# Fitting a minibinder to the strands and helix of a Bacteroidales porin

The surface covered by this binder is a run of β-strands, rich in aromatic and aliphatic side chains, with a helix alongside and basic residues at one edge. It belongs to a porin family protein from Bacteroidales, and the sequence used may be a single domain.

Target: MKKIIILSLFSLVSSLAMSQEAQAKNGTSAAEIIANILSNTGGGYSYDTDGNGQSQGFWVSTGYTFHVDEKLAVSPRLVYNWDNFSCDGGYSAEYKSLRVPVRADYSLVNNGTFGVGAYGGMDAEKIMRVSNNSYDSNVRPVQCSVFAGASMRIANRISANVGYRVGLLSFYKDGTGRNKGFEFSFNF

Starting design, a 68-residue minibinder with five strands: SDMSFRFEFEELSDDKWRVILYINGNPVVIIITEYDDDDDDGDDYVVLEISYNGVTIAKLVLYADDDD

Co-folded model of the target and the binder:
Amino acid sequence: MKKIIILSLFSLVSSLAMSQEAQAKNGTSAAEIIANILSNTGGGYSYDTDGNGQSQGFWVSTGYTFHVDEKLAVSPRLVYNWDNFSCDGGYSAEYKSLRVPVRADYSLVNNGTFGVGAYGGMDAEKIMRVSNNSYDSNVRPVQCSVFAGASMRIANRISANVGYRVGLLSFYKDGTGRNKGFEFSFNF
Amino acid sequence: SDMSFRFEFEELSDDKWRVILYINGNPVVIIITEYDDDDDDGDDYVVLEISYNGVTIAKLVLYADDDD
Repeated sequence: MKKIIILSLFSLVSSLAMSQEAQAKNGTSAAEIIANILSNTGGGYSYDTDGNGQSQGFWVSTGYTFHVDEKLAVSPRLVYNWDNFSCDGGYSAEYKSLRVPVRADYSLVNNGTFGVGAYGGMDAEKIMRVSNNSYDSNVRPVQCSVFAGASMRIANRISANVGYRVGLLSFYKDGTGRNKGFEFSFNF
Repeated sequence: SDMSFRFEFEELSDDKWRVILYINGNPVVIIITEYDDDDDDGDDYVVLEISYNGVTIAKLVLYADDDD
């Protein structure tokens, strides 16, 4: 069975900009916050294995970027992840989780319209719900991972990312397998 | 503080969560709502709604289709 994921983005930026232009903040304007949030907003796909089972994940994300200098940026993010797991013997399950990644990006190429960079970081993850799995109580509710990858910014707007993510804890309380796999994502 | 970033997380119900990002003291509110069709063959989806100063700036939908 295949899952079809439709990611839709509805933006009311013009309405917000009109209503918020008069507000002054601690050196941060409403327009700067909105644009920064939107540039960290998007979705992704993952394919993971723990050596015995496989999972495919889809997620949506948002966040904020702090620029350390012209090449280095650090972005805390929030991710809602929806994952489908299957293993030998015909067992399958869904799990839903929240992640809080902290991601650093280093710019390698930037000509104002096009960019290429490397990224890396770590995340903490809370498994909120596991369904259709007799192993529900055996899943670690808190997970921690590291990741690294490459990013590309196209048309000075859309970022595309490809990376690899490795779990630092066994996925199951009494198991030894750690999730690891590839991620593909985009940000607007 | 001049440069600060802080999260607040609250489960509002079994299928709804609120996350507030404080960016230099400015709250950005994220509401995550799960919609589950009571029928087993119905579609499920999640909405992530981002707002600032009470106005929605983005809404993301993650949709799953349960074929047979």

All structures here are predictions, and every binding outcome is computed from them rather than measured. Each trial mutates the incumbent, the best design so far, and its mutations carry forward only if the variant ranks better.

## Trial 1: Y52A

Binder Tyr52, on strand 4, rests against Ala30 and Ile33 of the target helix. With alanine there, the design is predicted to bind far worse and has no reliable placement. Removing the ring probably takes away an important support against the helix.

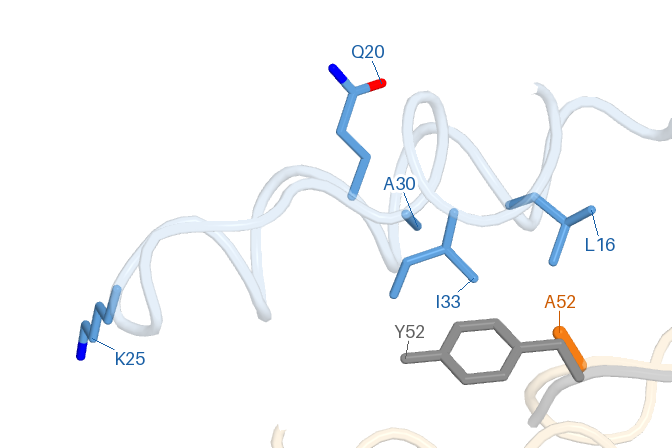
Y52A near target Ala30 and Ile33, with the old side chain gray, the new one orange and target residues blue. Here and below, any dashes link polar atoms that lie close in one sampled model; the text goes by what most predictions agree on, which may be fewer bonds.

## Trial 2: D14K, N26A, L60T

In the binder, loop residue Asp14 makes a backbone hydrogen bond to target Arg129, Asn26 meets target Lys25 and Ile33, and Leu60 lies against target Thr41 and Val60. The predicted effect is strongly negative, leaving the binding mode uncertain. Lysine may repel the arginine, while alanine and threonine offer less contact surface, but these costs cannot be separated.

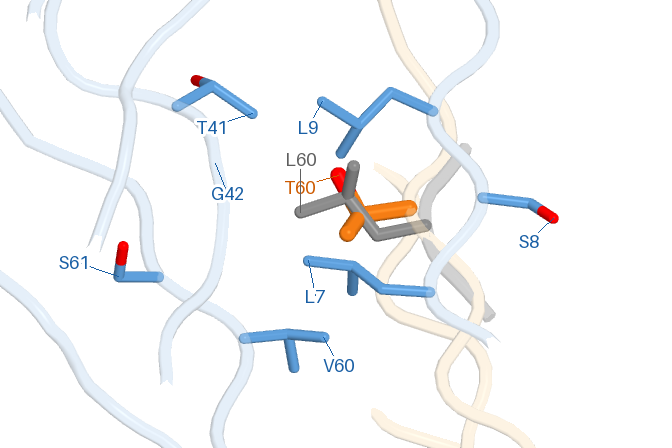
L60T beside target Leu9, Thr41 and Val60.

## Trial 3: L48P

Binder Leu48, on strand 4, only grazes target Val60. The proline variant ranks far worse, with no dependable docking. Proline lacks a backbone NH and fits poorly within a sheet, so the damage is probably to the binder's own fold.

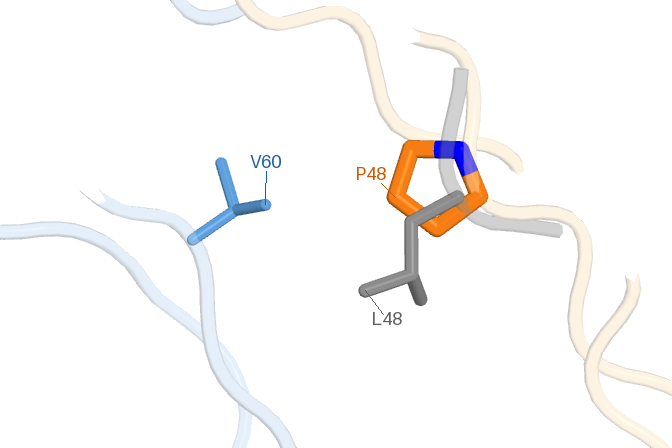
L48P laid onto the earlier design's pose, near target Val60.

## Trial 4: N24S, V46M, A64T

Binder Asn24 forms a backbone hydrogen bond to target Asn26. Binder Val46 contacts target Tyr80 and Trp82, and binder Ala64 shares that tryptophan. Together the mutations are predicted to destabilize the complex greatly, and no convincing arrangement emerges. Larger side chains at 46 and 64 might crowd the aromatic rings, though neither is tested alone.

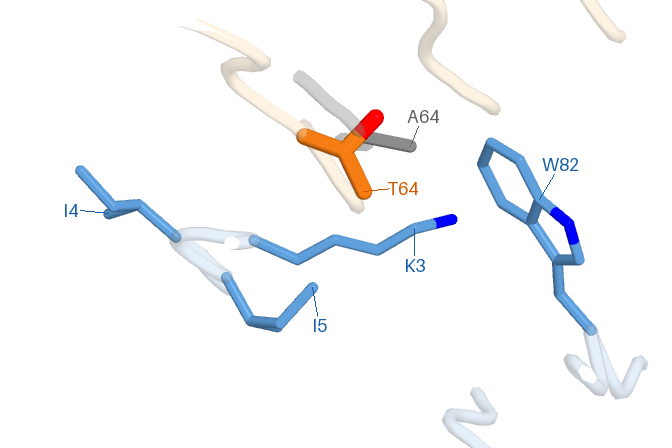
A64T near target Ile5 and Trp82.

## Trial 5: I30T, Y52H, K59Q

Binder Ile30 touches target Thr62 and Leu78, Tyr52 leans on the target helix, and Lys59 skims target residues 8 to 10. This variant is predicted to bind much worse, and its position is unresolved. Threonine and histidine both bring smaller, more polar groups to largely hydrophobic contacts, a plausible shared cause.

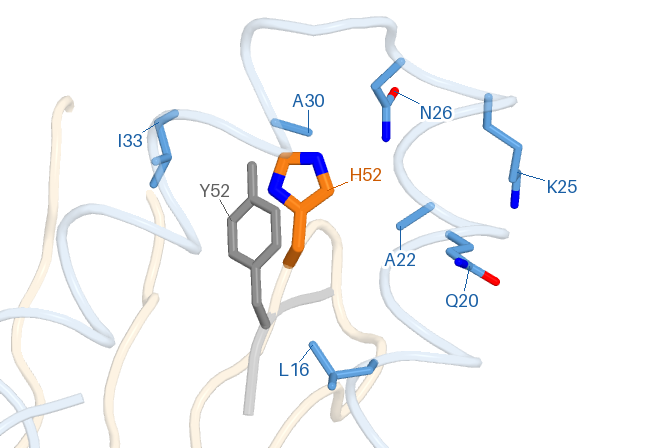
Y52H near target Lys25, Ala30 and Ile33.

## Trial 6: D36E, I57V, K59E

Binder Asp36 sits in a loop without a consistent partner. On strand 5, Ile57 meets target Ile34 and Ile37, while Lys59 brushes the target's first strand. The predicted effect is strongly positive, and this variant becomes the incumbent.

Binder Glu36 forms salt bridges with target Lys96 and Arg129, presumably because its extra methylene extends its reach. Binder Val57 touches target Ile34 and Leu38, and Glu59 pairs backbone to backbone with target Phe10. The binder's first strand adds contacts with target Val68, Pro76 and Val102, while its Asn24 and Asn26 lose theirs. Better charge pairing and strand pairing could both contribute, so no single mutation earns the credit.

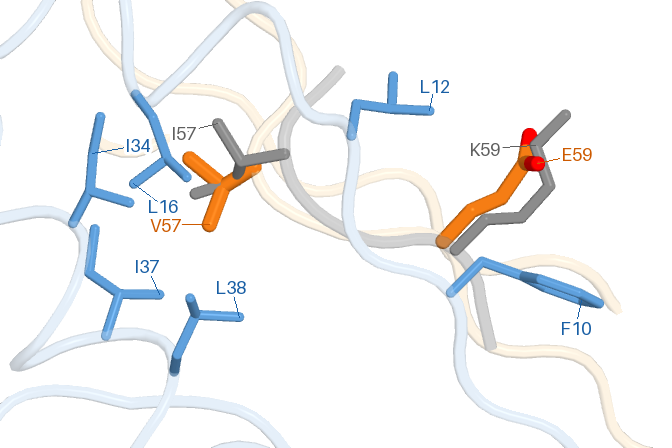
I57V and K59E near target Phe10, Ile34, Ile37 and Leu38.

## Trial 7: F7N, E34R, V46E

Binder Phe7 covers target Pro76, Arg77 and Val100. Binder Glu34 hydrogen-bonds to target Tyr80 and pairs with Arg129, while Val46 adjoins target Tyr80 and Trp82. The design ranks far below the incumbent and cannot be placed reliably. Likely penalties include an arginine facing another arginine and polar groups replacing hydrophobic ones.

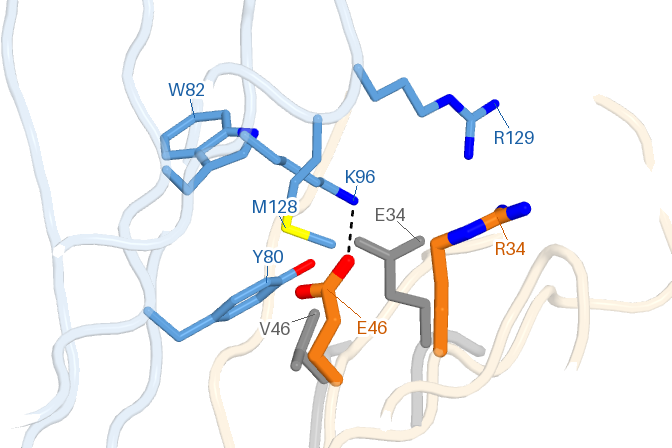
E34R and V46E among target Tyr80, Trp82, Lys96 and Arg129.

## Trial 8: V61I

Binder Val61, on strand 5, shares a backbone hydrogen bond with target Ser8. Predicted binding is essentially unchanged, so valine stays. Isoleucine bonds to the backbone of target Leu7 instead. Both residues are β-branched and favor strands, which may explain the tolerance.

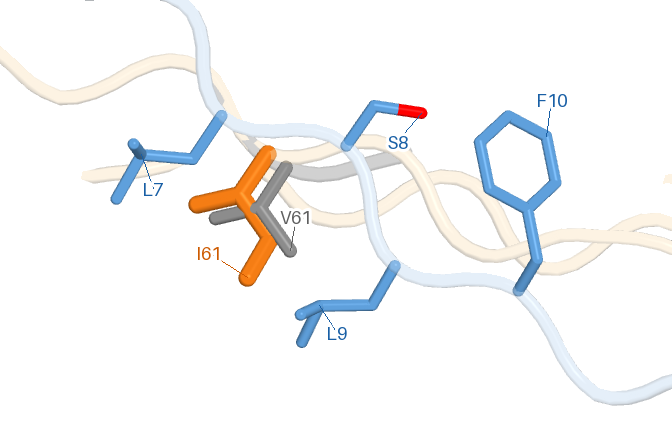
V61I alongside target Leu7, Ser8 and Leu9.

## Trial 9: D67S

Binder Asp67, in the C-terminal tail, makes glancing contact with target Met1, Lys2 and Lys3. Serine is predicted to destabilize the complex substantially. It remains in faint contact with target Lys2 and Ile4. The contacts do not explain so large a drop, although lost attraction to the lysines is possible.

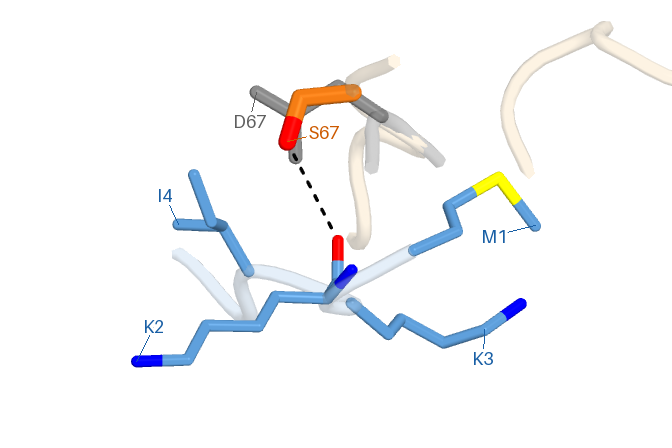
D67S near target Met1, Lys2, Lys3 and Ile4.

## Trial 10: F9I, L60M, D66S

Binder Phe9 lies over target Leu78, Leu98 and Val100, Leu60 meets target Leu9, Thr41 and Val60, and Asp66 touches target Lys2. The result ranks much worse, without a trustworthy binding mode. Isoleucine may cover less than the ring, methionine changes the shape, and serine removes another charge near the lysine. Any could be responsible.

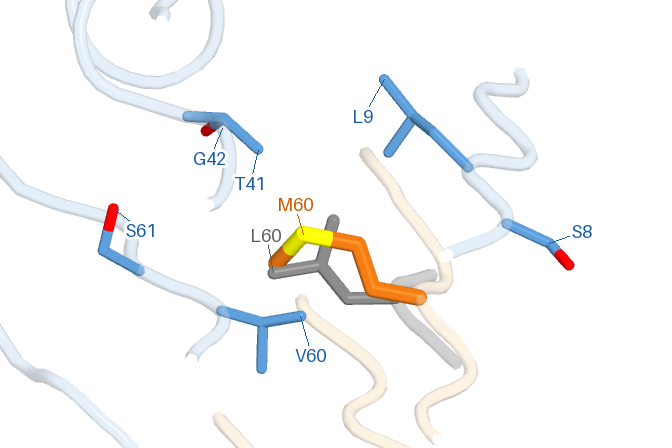
L60M near target Leu9, Thr41 and Val60.

## Trial 11: F5L, I32L, E36Y

Binder Phe5 contacts target Phe66, Pro76 and Val102, Ile32 touches target Tyr80 and Leu98, and Glu36 bridges target Lys96 and Arg129. The predicted effect is sharply negative, and the docking becomes uncertain. Tyrosine cannot make those salt bridges, and leucine at 5 may underfill its site.

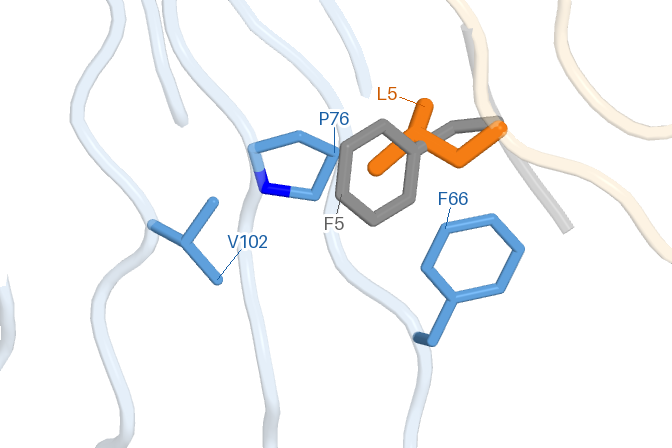
F5L laid onto the earlier design's pose, with target Phe66, Pro76 and Val102.

## Trial 12: I50Q, E59V, V61Y

Binder Ile50 rests on target Thr62, while Glu59 and Val61 pair with the backbones of target Phe10 and Ser8. The variant is predicted to bind far worse and finds no clear placement. Valine and tyrosine can still make backbone bonds, so tyrosine's bulk, the lost charge or glutamine's polarity may be responsible.

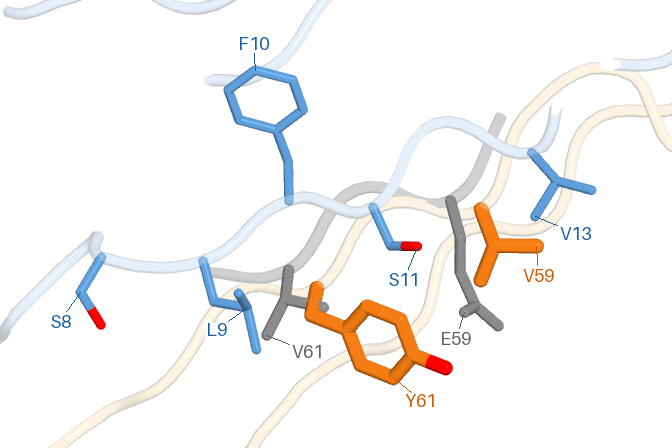
V61Y and E59V along target Ser8, Leu9 and Phe10.

## Trial 13: F9N, I30V, L62F

Binder Phe9 and Ile30 both touch target Leu78, and Leu62 nestles among target Phe58, Tyr80 and Trp82. This combination ranks far worse, with no credible docked structure. Asparagine and valine probably reduce hydrophobic coverage, while phenylalanine may overfill the aromatic cluster.

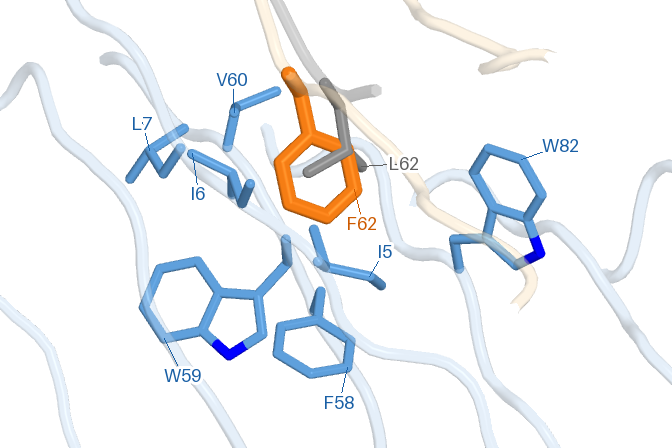
L62F near target Phe58, Val60 and Trp82.

## Trial 14: N24I, V46L, Y63F

Binder Asn24 now just brushes target Phe66, and Val46 still meets target Tyr80 and Trp82. Binder Tyr63 contacts target Ile6 and pairs with its backbone. Large destabilization of the complex is predicted, and its geometry is unresolved. The earlier contacts offer no clear cause, though leucine, like methionine and glutamate, loses valine's compact β-branched shape.

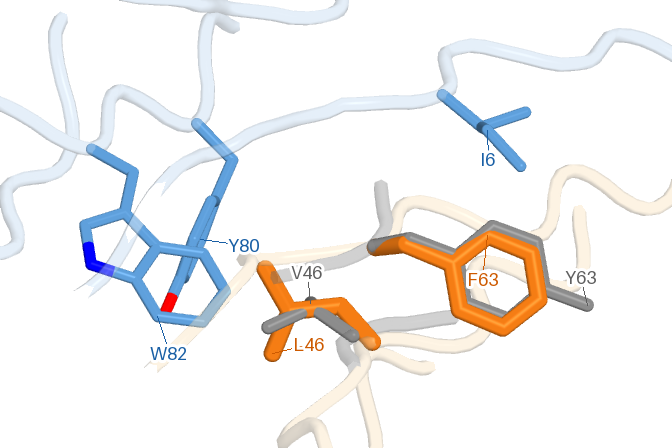
Y63F and V46L laid onto the earlier design's pose, near target Ile6, Tyr80 and Trp82.

## Trial 15: L21M, Y52H, L62E

Binder Leu21 lies over target Gly63, Tyr52 meets the target helix, and Leu62 occupies the aromatic cluster. The design ranks much worse. Met21 and His52 keep their partners, but Glu62 retains only target Trp82, losing Phe58 and Tyr80. The binder's first strand also sheds contacts, while its Asn26 regains target Ile33. A carboxylate among hydrophobic rings is the leading suspect, though it is not isolated.

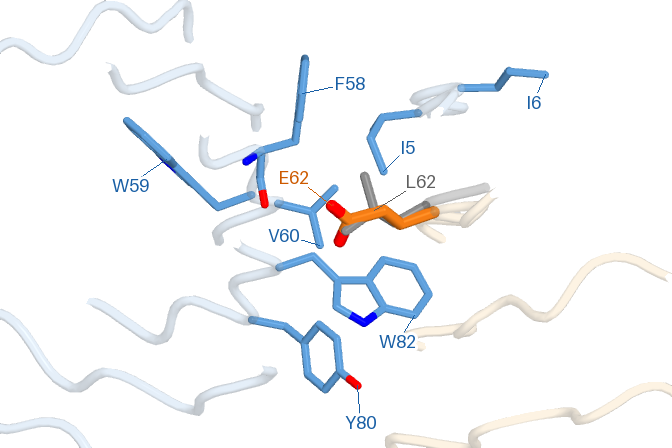
L62E among target Phe58, Tyr80 and Trp82.

## Trial 16: F7P

Binder Phe7, on strand 1, spans target Pro76, Arg77 and Val100. With proline, predicted binding is far worse and no placement is dependable. The mutation removes the ring and probably distorts the strand too, so it does not reveal the ring's worth alone.

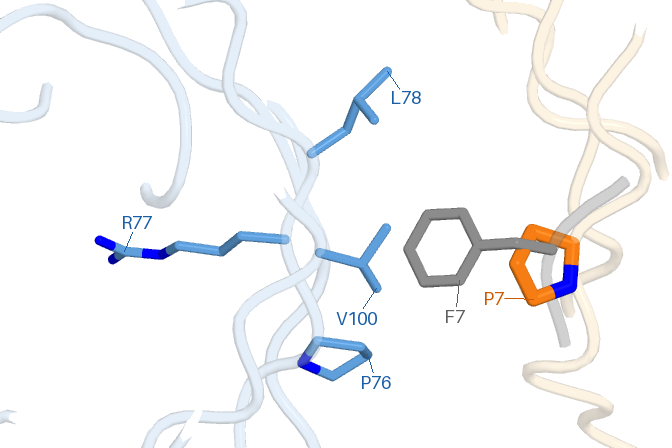
F7P laid onto the earlier design's pose, near target Pro76, Arg77 and Val100.

## Trial 17: F5D, F7Y, Y45F

Binder Phe5 and Phe7 cover the target patch running from Phe66 to Val100 and Val102, while Tyr45 lightly touches target Trp82. The predicted effect is heavily negative. Phe45 remains marginal, Asp5 and Tyr7 have no lasting contacts, and binder Met3 and Phe9 lose partners despite gains on strands 2 and 3. Added polarity, especially aspartate's charge, may lift strand 1 off the target.

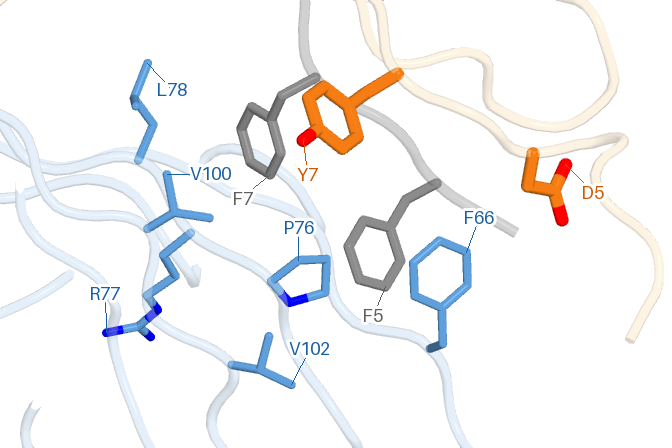
F7Y and F5D near target Phe66, Pro76, Val100 and Val102.

## Trial 18: F5W

Binder Phe5 sits against target Phe66, Pro76 and Val102. Tryptophan is predicted to bind better and takes over as the incumbent. It keeps the same partners, probably covering them more fully with its larger ring system. Elsewhere, binder Asn24 regains its hydrogen bond to target Asn26, binder Asn26 returns to target Ile33, and binder Tyr52 adds target Ile34.

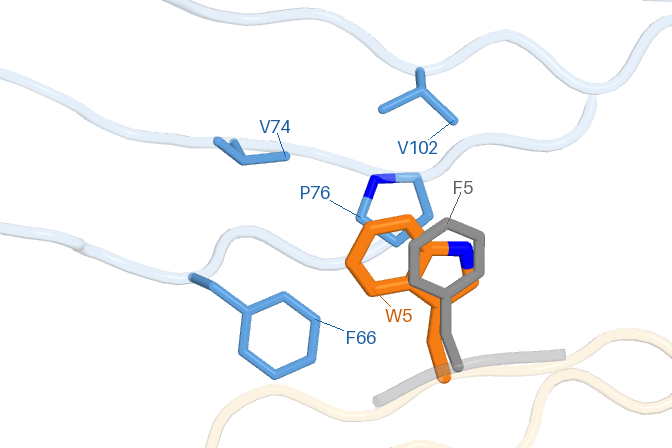
F5W among target Phe66, Val74, Pro76 and Val102.

## What this target wants from a binder

The best design carries F5W, D36E, I57V and K59E. It ranks far better than the start, and its interface is predicted with confidence.

Final design: SDMSWRFEFEELSDDKWRVILYINGNPVVIIITEYEDDDDDGDDYVVLEISYNGVTVAELVLYADDDD

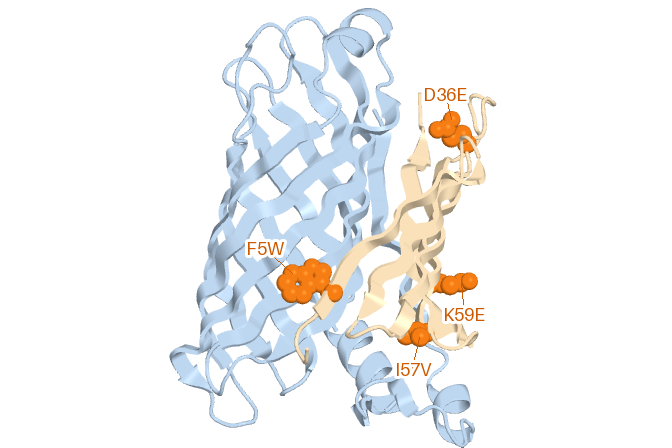
The final complex, with the target pale blue, the binder pale orange and side chains differing from the start as orange spheres.

The predictions favor broad hydrophobic coverage of the target's strands: tryptophan at binder position 5 against target Phe66, phenylalanines at 7 and 9 near target Val100, and isoleucines at 30 and 32. Around target Tyr80 and Trp82, they favor the compact binder residues Val46, Leu62 and Ala64. The target helix is best served by binder Tyr52, with Val57 nearby.

Acidic side chains are favored near the target's basic residues, with binder Glu34 and Glu36 facing the Lys96 and Arg129 patch and Asp67 near the target's N-terminus. Binder strand 5 pairs with the target's first strand, keeping Leu60 and Glu59 and accepting valine or isoleucine at 61.

The predictions disfavor prolines within strands, polar groups at hydrophobic contacts and positive charge near target Arg129. The clearest evidence concerns binder positions 5, 7, 48, 52, 61 and 67, which were changed singly. The other preferences are inferred from contacts and grouped mutations.